# An antibody Fv against an Lrp family regulator from Paenochrobactrum

Target, a DNA-binding Lrp family transcriptional regulator: MMKPVFLQLQCTPGKTYQVAEELFRREIASELYSTSGEFDLLIKIYIKEEDDIGKFINDNVLNIPDIVRSLTTLTFTAF

Starting Fv: VH: QVQLQQPGAELVMPGASVKLSCKASGYTFTSRMMHWVKQRPGEGLEWIGEIAPIFGLANDNQKFKGKATLTVDKSSSTAYMQLSSLTSEDSAVYYCARREPGYPGVTGLKYWGQGTSVTVSS VL: DIQMTQSPSSLSASLGGKVTITCKASQDISYQLAWYQHKPGKGPRLLIHYADTLEPGIPSRFSGSGSGRDYSFSISNLEPVDIATYYCLQYYGLSTFGAGTKLELK

Predicted complex (target, then binder):
């Protein structure tokens, strides 16, 4: 079963588009947006419930250069 | 349904250039990377490169630098690969291919064109 | 560039048997490996993605496993339609195919 996980990324100043280009190349996100506020990018990823979410994100997102910090939001019930 | 349409064959002269097309339909062309793959008869598959249609940004296999140039035309939902300075080594079937978003998040190349058979006459 | 070493280059096997093909990456590719079947006159067919996830419509006698740098692909209960060349593809970095394994029938 697949559940959406949301990830907000803060990028090195001036590097947001480079991070976005690499995320696009990897094709791991179902949705990818630039955002205002404390974070620069918002991505939606579908991950299998049986998978290690932390390892998936670490291996597929957080190894991209110029990510300063990230915030992962798990979801439970869709209304 | 996702379709990638390629011409069936191209006959070209040594030393010339050819521009191969891949017309996409059934999805938003700018939403996914487009990939190109070479297959010579009796030899393995070689990944040539990829292009992000939304950015016009290509990433190529080092082996094909100077040989292959990837471009897109967003208005016609068409990807192009130009092969330059053709030799007999370039005679092959050339595929365009695309991934599908999936489980967990990324698939391999799932949708393939029928391939264009390029024959460099000698 | 990430290099893929695929072994063996060819296999002979009996109907109903089992074969195993391996691919070793030059670095950790974090499960980002796919397996393809390629028959003459046809385009490549995706069998497995993300190391072990079977594509819809692919028979369960096909399987994949592995992690890090080391990945395996197996076909059990071999059928005549399985005669083909098989390739791994890594897509962690810029994509790279293995050299291929030609499967032949004894």
């Amino acid at each position: 079963m697949m559940k959406p996980v949301f990830l907000q990324l803060q990028c090195t100043p001036g590097k947001t588009y480079q991070v976005a280009e690499e995320l696009f190349r990897r094709e791991i996100a179902s949705e990818l947006y630039s955002t205002s506020g404390e974070f620069d990018l918002l991505i939606k990823i579908y991950i299998k419930e049986e998978d290690d979410i932390g390892k998936f994100i670490n291996d597929n997102v957080l190894n991209i250069p110029d990510i300063v910090r990230s915030l992962t939001t798990l979801t439970f019930t869709a209304f | 349904q996702v379709q990638l349409q390629q011409p069936g064959a191209e006959l070209v002269m040594p030393g010339a250039s050819v521009k191969l097309s891949c017309k996409a339909s059934g999805y938003t062309f700018t939403s996914r990377m487009m990939h190109w793959v070479k297959q010579r008869p009796g030899e393995g598959l070689e990944w040539i490169g990829e292009i992000a249609p939304i950015f016009g940004l290509a990433n190529d296999n080092q082996k094909f630098k100077g040989k292959a140039t990837l471009t897109v035309d967003k208005s016609s939902s068409t990807a192009y690969m130009q092969l330059s300075s053709l030799t007999s080594e370039d005679s092959a079937v050339y595929y365009c291919a695309r991934r599908e978003p999936g489980y967990p998040g990324v698939t391999g190349l799932k949708y393939w064109g029928q391939g264009t058979s390029v024959t460099v006459s000698s | 560039d990430i290099q893929m070493t695929q072994s063996p280059s060819s296999l002979s096997a009996s109907l109903g048997g089992k074969v195993t093909i391996t691919c070793k990456a030059s670095q950790d590719i974090s499960y980002q490996l796919a397996w393809y079947q390629h028959k003459p006159g046809k385009g490549p067919r995706l069998l497995i993605h993300y190391a072990d996830t079977l594509e819809p419509g692919i028979p369960s006698r096909f399987s994949g496993s592995g992690s890090g740098r080391d990945y395996s692909f197996s076909i059990s209960n071999l059928e005549p339609v399985d005669i083909a060349t098989y390739y791994c593809l890594q897509y962690y970095g810029l994509s790279t195919f293995g050299a291929g394994t030609k499967l032949e029938l004894k």

Binder residues are labelled HC (heavy chain) or LC (light chain) and numbered sequentially along each chain. Unlabelled residues belong to the target.

The site centred on a helix bearing Glu21, Phe24 and Arg25, followed by a loop with Glu27 and Ile28. CDR-H2 lay against the helix, CDR-H1 spanned helix and loop, and CDR-H3 reached both the loop and Met2. The light chain met Phe56 and Asn60 on another helix.

All structures and binding outcomes here were computed rather than measured. Each variant was built on the incumbent, the best design so far, and compared with it.

## The Phe24 helix and the Glu27 loop

Our model estimated that HC F55I/HC N59S/LC Y31H diminished binding. HC Phe55 in CDR-H2 had packed against Glu21 and Phe24, whereas the shorter isoleucine made no lasting contact. HC Ser59 gave up a faint touch on Arg25, and neither residue at LC 31 engaged the target. HC Tyr103 gained Lys48, but HC Arg99 stopped packing on Glu27. Lost helix coverage was a plausible cause, although no replacement was isolated.

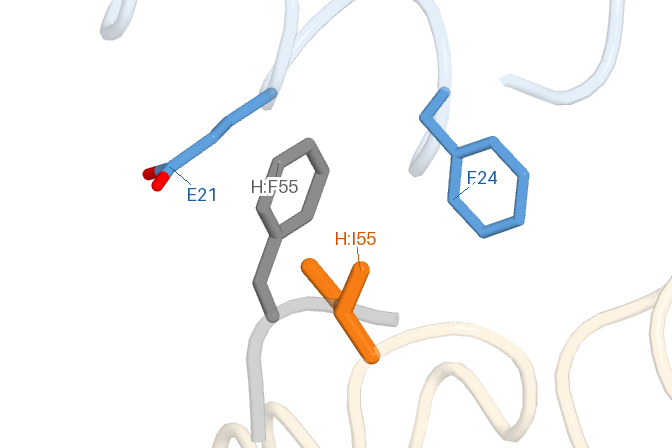
HC F55I beside Glu21 and Phe24, with the old side chain gray, the new one orange and target residues blue. Throughout, dashed lines are the polar contacts of just the one model drawn; the description keeps to bonds found in a majority of the models.

The predicted outcome of HC I54V was an essentially unchanged complex. Valine packed on Phe24 as isoleucine had, and HC Arg99 added a hydrogen bond to the Arg26 backbone. The extra carbon of isoleucine seemed dispensable, but a tie left the incumbent in place.

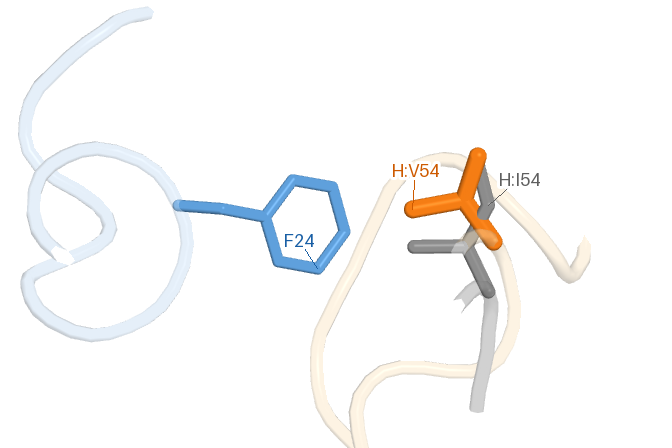
HC I54V beside Phe24.

For HC M33F/HC V106I/LC L94Y, predicted binding was far lower. HC Met33 in CDR-H1 had nestled against Phe24, Arg25 and Glu27, with a backbone hydrogen bond to Glu27. HC Val106 had packed on Ile28, and LC Leu94 had grazed Arg25. The variant could not be placed reliably on the target, so there were no new contacts from which to assign blame.

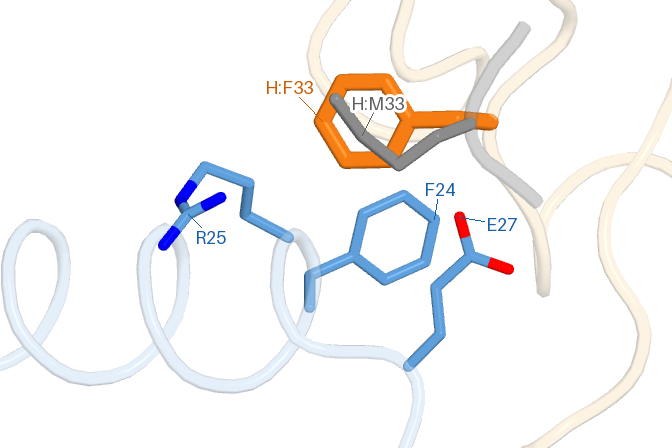
HC M33F with Phe24, Arg25 and Glu27.

With HC R99T installed, the Fv was expected to be an inferior binder. The CDR-H3 arginine had packed along Glu27 and formed a salt bridge with it, while threonine offered only a hydrogen bond. HC Val106 also left Ile28, though HC Tyr103 picked up Lys48. A short, neutral side chain was apparently a poor substitute for a long cation beside this carboxylate.

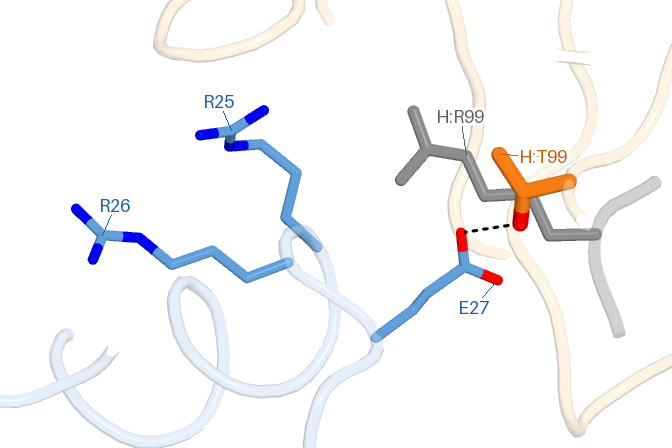
HC R99T with Arg25, Arg26 and Glu27.

## CDR-H3 beside Tyr46

Our model estimated that HC P104L did not appreciably change binding. Proline had only brushed Met2 and Tyr46. Leucine packed on Ile47 and Phe56 and formed a backbone-to-backbone hydrogen bond with Tyr46, while HC Tyr103 reached Lys48 and Asp51. These added contacts did not explain the flat result, and the replacement was not kept.

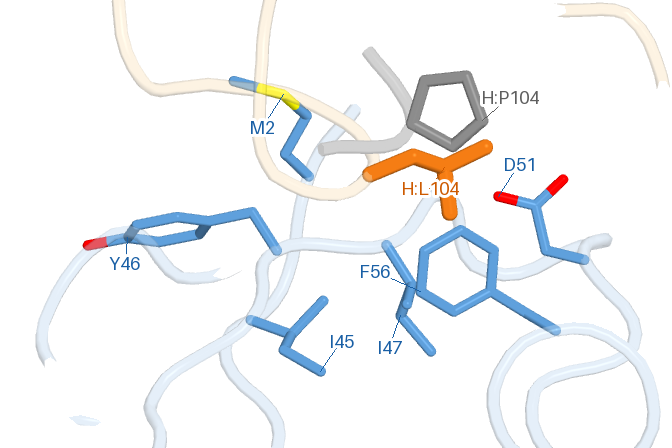
HC P104L with Met2, Tyr46, Ile47 and Phe56.

## CDR-H1 and CDR-H2 against the helix

The computed outcome of HC F55V/LC Y91F/LC G93P was a destabilized complex. HC Val55 scarcely reached Glu21, and its neighbours loosened too: HC Ile54 left Phe24 and HC Leu57 left Glu21. In CDR-L3, LC 91 remained out of contact, LC Pro93 made a backbone hydrogen bond to Arg25, and LC Tyr92 engaged Arg26. The losses on the helix probably outweighed these gains.

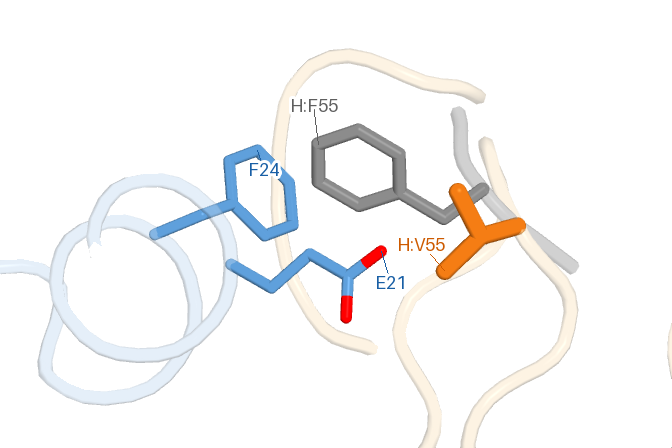
HC F55V beside Glu21 and Phe24.

For HC M33W/HC L57M/LC S30D, modelled binding was much lower, and no trustworthy complex emerged. The replacements affected HC Met33 at the centre of the site, the packing of HC Leu57 on Glu21, and LC Ser30 at the edge of Asp59. Crowding by tryptophan and repulsion between the two aspartates were both possible, but could not be separated.

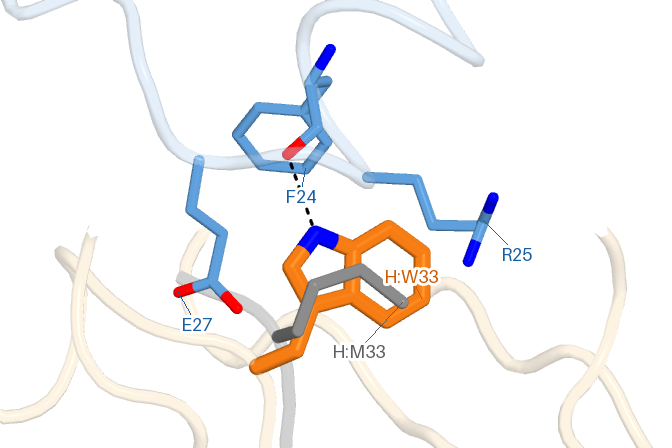
HC M33W with Phe24, Arg25 and Glu27.

With HC M33Y installed, the Fv was predicted to be a far inferior binder, again without a dependable pose. This time the position was tested alone. Flexible, unbranched methionine could fit among Phe24, Arg25 and Glu27, where a rigid ring presumably could not. The same reasoning fitted the phenylalanine and tryptophan variants.

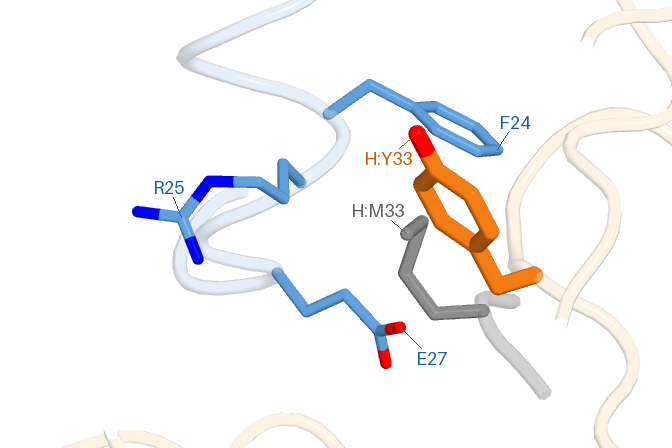
HC M33Y with Phe24, Arg25 and Glu27.

Our model estimated that HC F55P sharply diminished binding. Proline kept neither of the phenylalanine's contacts with Glu21 and Phe24. HC Ile54 also lost Phe24, and HC Met33 lost Arg25. Besides lacking reach, proline restricts the backbone, so it may have distorted CDR-H2.

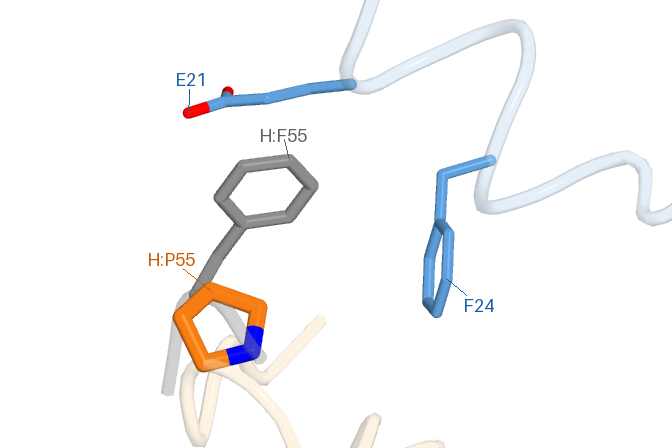
HC F55P beside Glu21 and Phe24.

The predicted outcome of HC A52W was a strongly destabilized complex. Alanine had sat against Phe24. Tryptophan touched both Phe24 and Glu21, but the Fv shifted, breaking the HC Met33 backbone bond to Glu27 and pulling HC Ile54 off Phe24 and HC Phe55 off Glu21. HC Arg32 found a salt bridge to Glu27, while HC Arg99 moved close to the like-charged Arg25. The indole seemed to act as a wedge in a space suited to a methyl group.

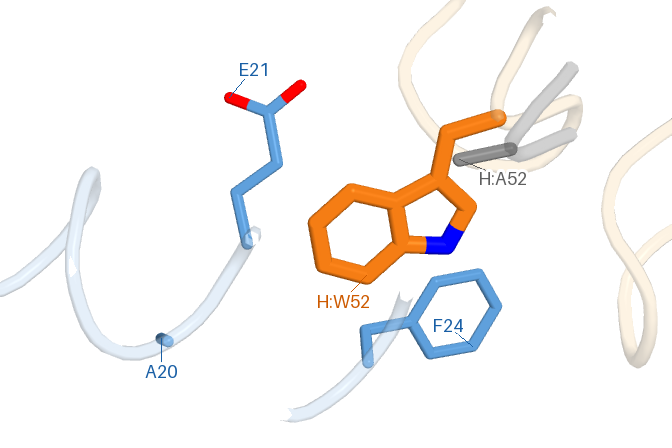
HC A52W with Ala20, Glu21 and Phe24.

For HC E50D/HC F55L/LC Y92V, computed binding was lower. HC Glu50 had formed a salt bridge with Arg25, but the shorter aspartate lost it and lay near Glu27, another acid. HC Leu55 kept Glu21 without Phe24, and LC Val92 gave up light contacts with Arg25 and Asp59. Hydrogen bonds from HC Met33 to Glu27 and LC Gln32 to Asn60 also disappeared. Any of these losses could have contributed.

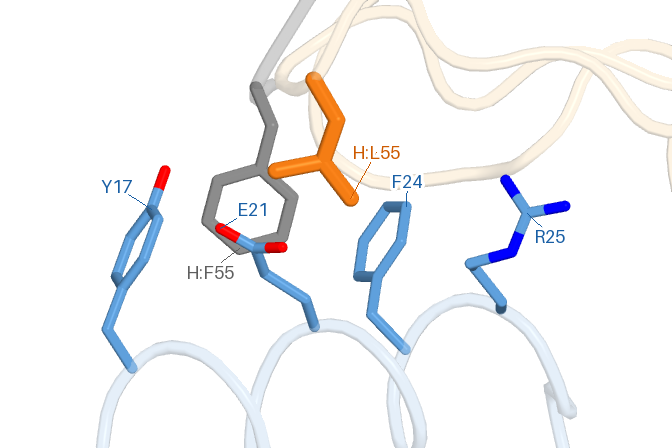
HC F55L with Tyr17, Glu21, Phe24 and Arg25.

## The CDR-H3 tip and CDR-L1

With HC Y103M installed, the Fv was expected to be a superior binder, and this variant became the incumbent. Tyrosine had packed on Met2, whereas methionine merely skimmed Tyr46. Direct contacts did not account for the gain. Exchanging the ring for a flexible chain may have let CDR-H3 settle differently.

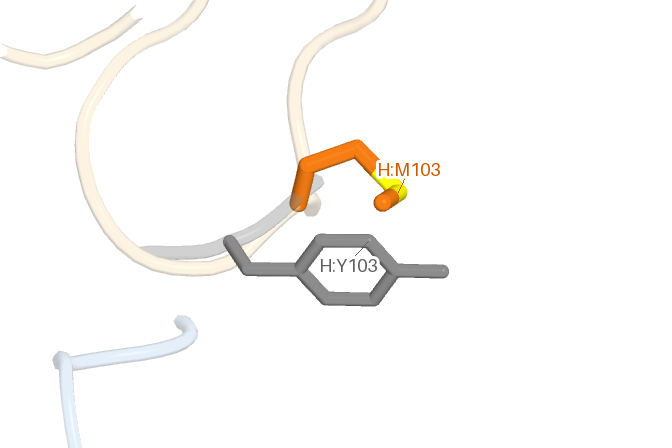
HC Y103M, with the old binder laid onto the new pose and no target residue close enough to be drawn.

Our model estimated that LC Q32N boosted binding, so it was carried forward alongside HC Y103M. Asparagine preserved the glutamine's hydrogen bond to Asn60. In addition, LC Ser30 now packed on Asp59 and hydrogen-bonded to it, and LC Tyr50 bonded to Asn60. An amide shorter by one methylene probably let the light chain sit closer to this polar stretch of helix.

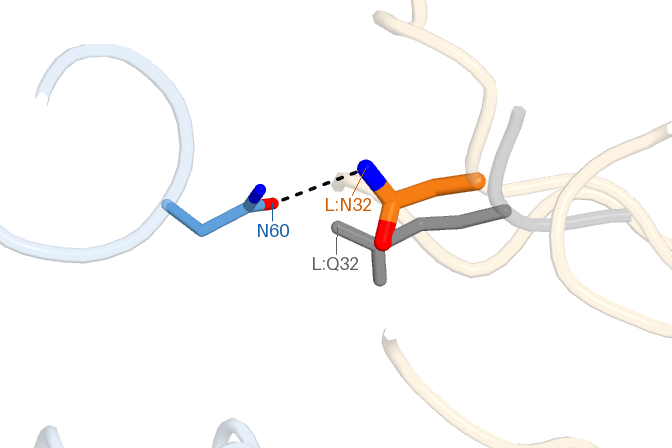
LC Q32N beside Asn60.

## CDR-H2 near Arg25 and Glu21

The modelled outcome of HC N59D was a complex of about the same stability. Like asparagine, aspartate made only glancing contact with Arg25. The added charge formed no salt bridge, perhaps because it was too peripheral, and the incumbent stayed.

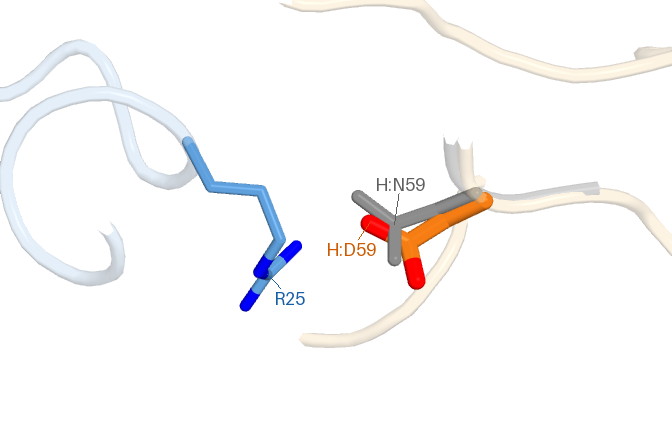
HC N59D beside Arg25.

For HC F55R, predicted binding was roughly steady. Arginine traded the ring's packing on Glu21 and Phe24 for a salt bridge to Glu21 and packing on Tyr17. HC Ile54 and HC Leu57 lost their helix contacts. A long cation apparently compensated through different chemistry, showing that a ring was not obligatory, but the incumbent kept its phenylalanine.

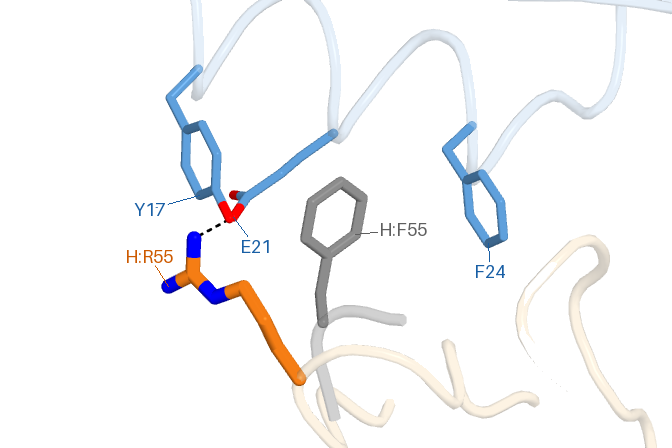
HC F55R with Tyr17, Glu21 and Phe24.

## CDR-H3 and CDR-H2 across the site

With HC M103K/HC P104E/HC V106I installed, the Fv was predicted to be a superior binder and became the incumbent. HC Lys103 packed on Tyr46, which methionine had only skimmed. HC Glu104 barely met Met2, where the incumbent's proline had packed on Met2 and Lys48. HC Ile106 bridged Ile28, Phe56 and Asn60, whereas valine had by now held only Phe56.

HC Pro101 also gained Glu27 and LC Leu94 gained Arg25, although HC Gly105 lost a backbone bond to Tyr46. Better filling of the hydrophobic space between Ile28 and Phe56 was an attractive explanation, but the credit belonged to the set. HC V106I had also appeared in the poorly ranked variant containing HC M33F, so it was evidently tolerable in at least one context.

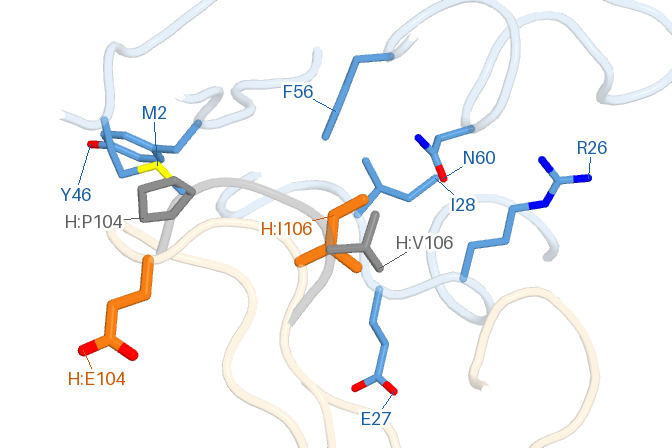
HC V106I and HC P104E with Met2, Ile28, Tyr46, Phe56 and Asn60.

Our model estimated that HC F55Y left binding about the same. Tyrosine kept the ring's packing on Glu21 and Phe24, while HC Leu57 slipped off Glu21. The hydroxyl brought no evident advantage, and the replacement was not adopted.

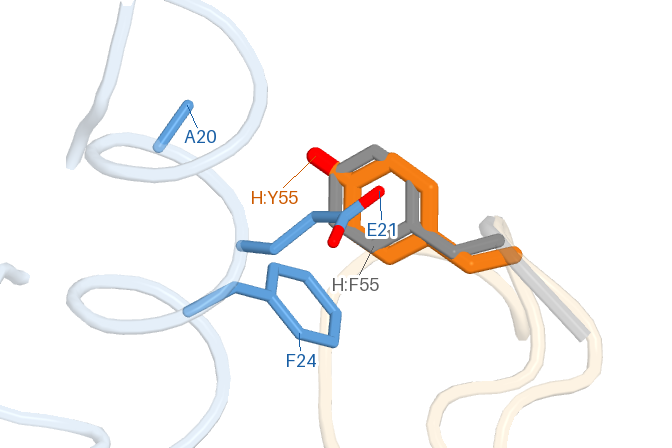
HC F55Y with Ala20, Glu21 and Phe24.

The computed outcome of HC G102S was a largely unchanged complex. Glycine had lightly touched Ser30 and Tyr46, and serine packed on Ser30. Meanwhile, HC Arg32 lost its bond to the Ser30 backbone, HC Pro101 left Glu27, and LC Thr53 stopped packing on Lys48. Gain and losses seemed to cancel, and the incumbent remained.

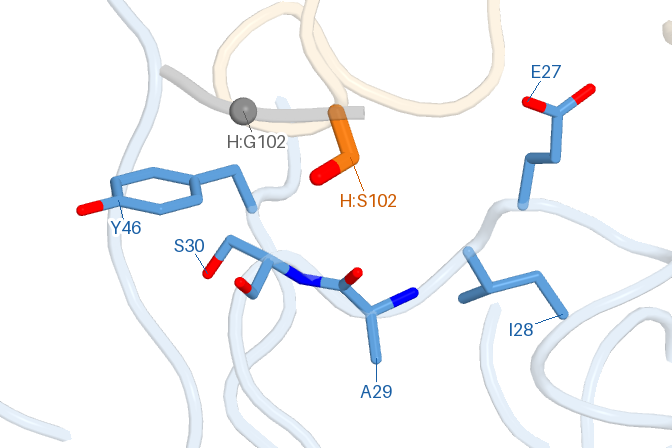
HC G102S with Glu27, Ser30 and Tyr46.

## What the target wants from a binder

The best design carried HC Y103K/HC P104E/HC V106I/LC Q32N. It had a confidently modelled interface and was predicted to bind far better than the starting Fv.

Final Fv: VH: QVQLQQPGAELVMPGASVKLSCKASGYTFTSRMMHWVKQRPGEGLEWIGEIAPIFGLANDNQKFKGKATLTVDKSSSTAYMQLSSLTSEDSAVYYCARREPGKEGITGLKYWGQGTSVTVSS VL: DIQMTQSPSSLSASLGGKVTITCKASQDISYNLAWYQHKPGKGPRLLIHYADTLEPGIPSRFSGSGSGRDYSFSISNLEPVDIATYYCLQYYGLSTFGAGTKLELK

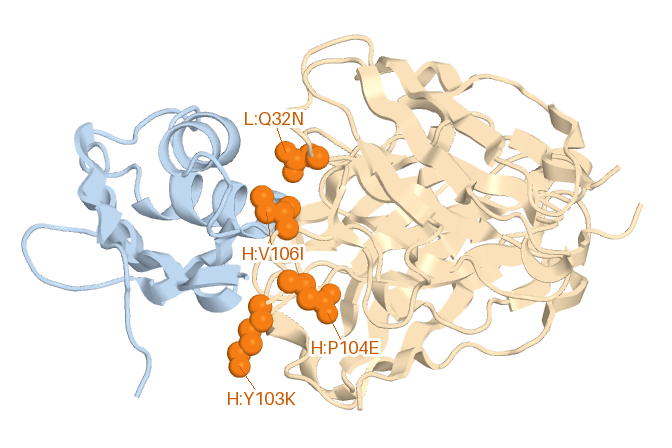
The final complex, with the target pale blue, the binder pale orange and side chains that differ from the start as orange spheres.

At the core, the predictions favored flexible methionine at HC 33, small alanine at HC 52, and isoleucine or valine at HC 54, all against Phe24. HC 55 needed reach along the helix, which phenylalanine, tyrosine and arginine each supplied. Two salt bridges flanked this packing, HC Arg99 with Glu27 and HC Glu50 with Arg25, although only the arginine was tested alone.

Farther out, the predictions favored a short amide at LC 32 facing Asn60, supported by LC Ser30 on Asp59 and LC Tyr50 on Phe56. They preferred a flexible chain to tyrosine at HC 103, and the lysine there worked as a set with HC Glu104 and with HC Ile106 between Ile28 and Phe56. In the final model, LC Asp52 and LC Thr53 also held Lys48, and LC Tyr92 bonded to Asp59 and Asn63.

The predictions argued against aromatic rings at HC 33, bulk at HC 52, proline at HC 55, and giving up either salt bridge. Valine, isoleucine and leucine at HC 55 were also suspect, though seen only in combinations. Extra contacts at the rim were not enough by themselves, and the favored designs all kept the core around Phe24, Arg25 and Glu27.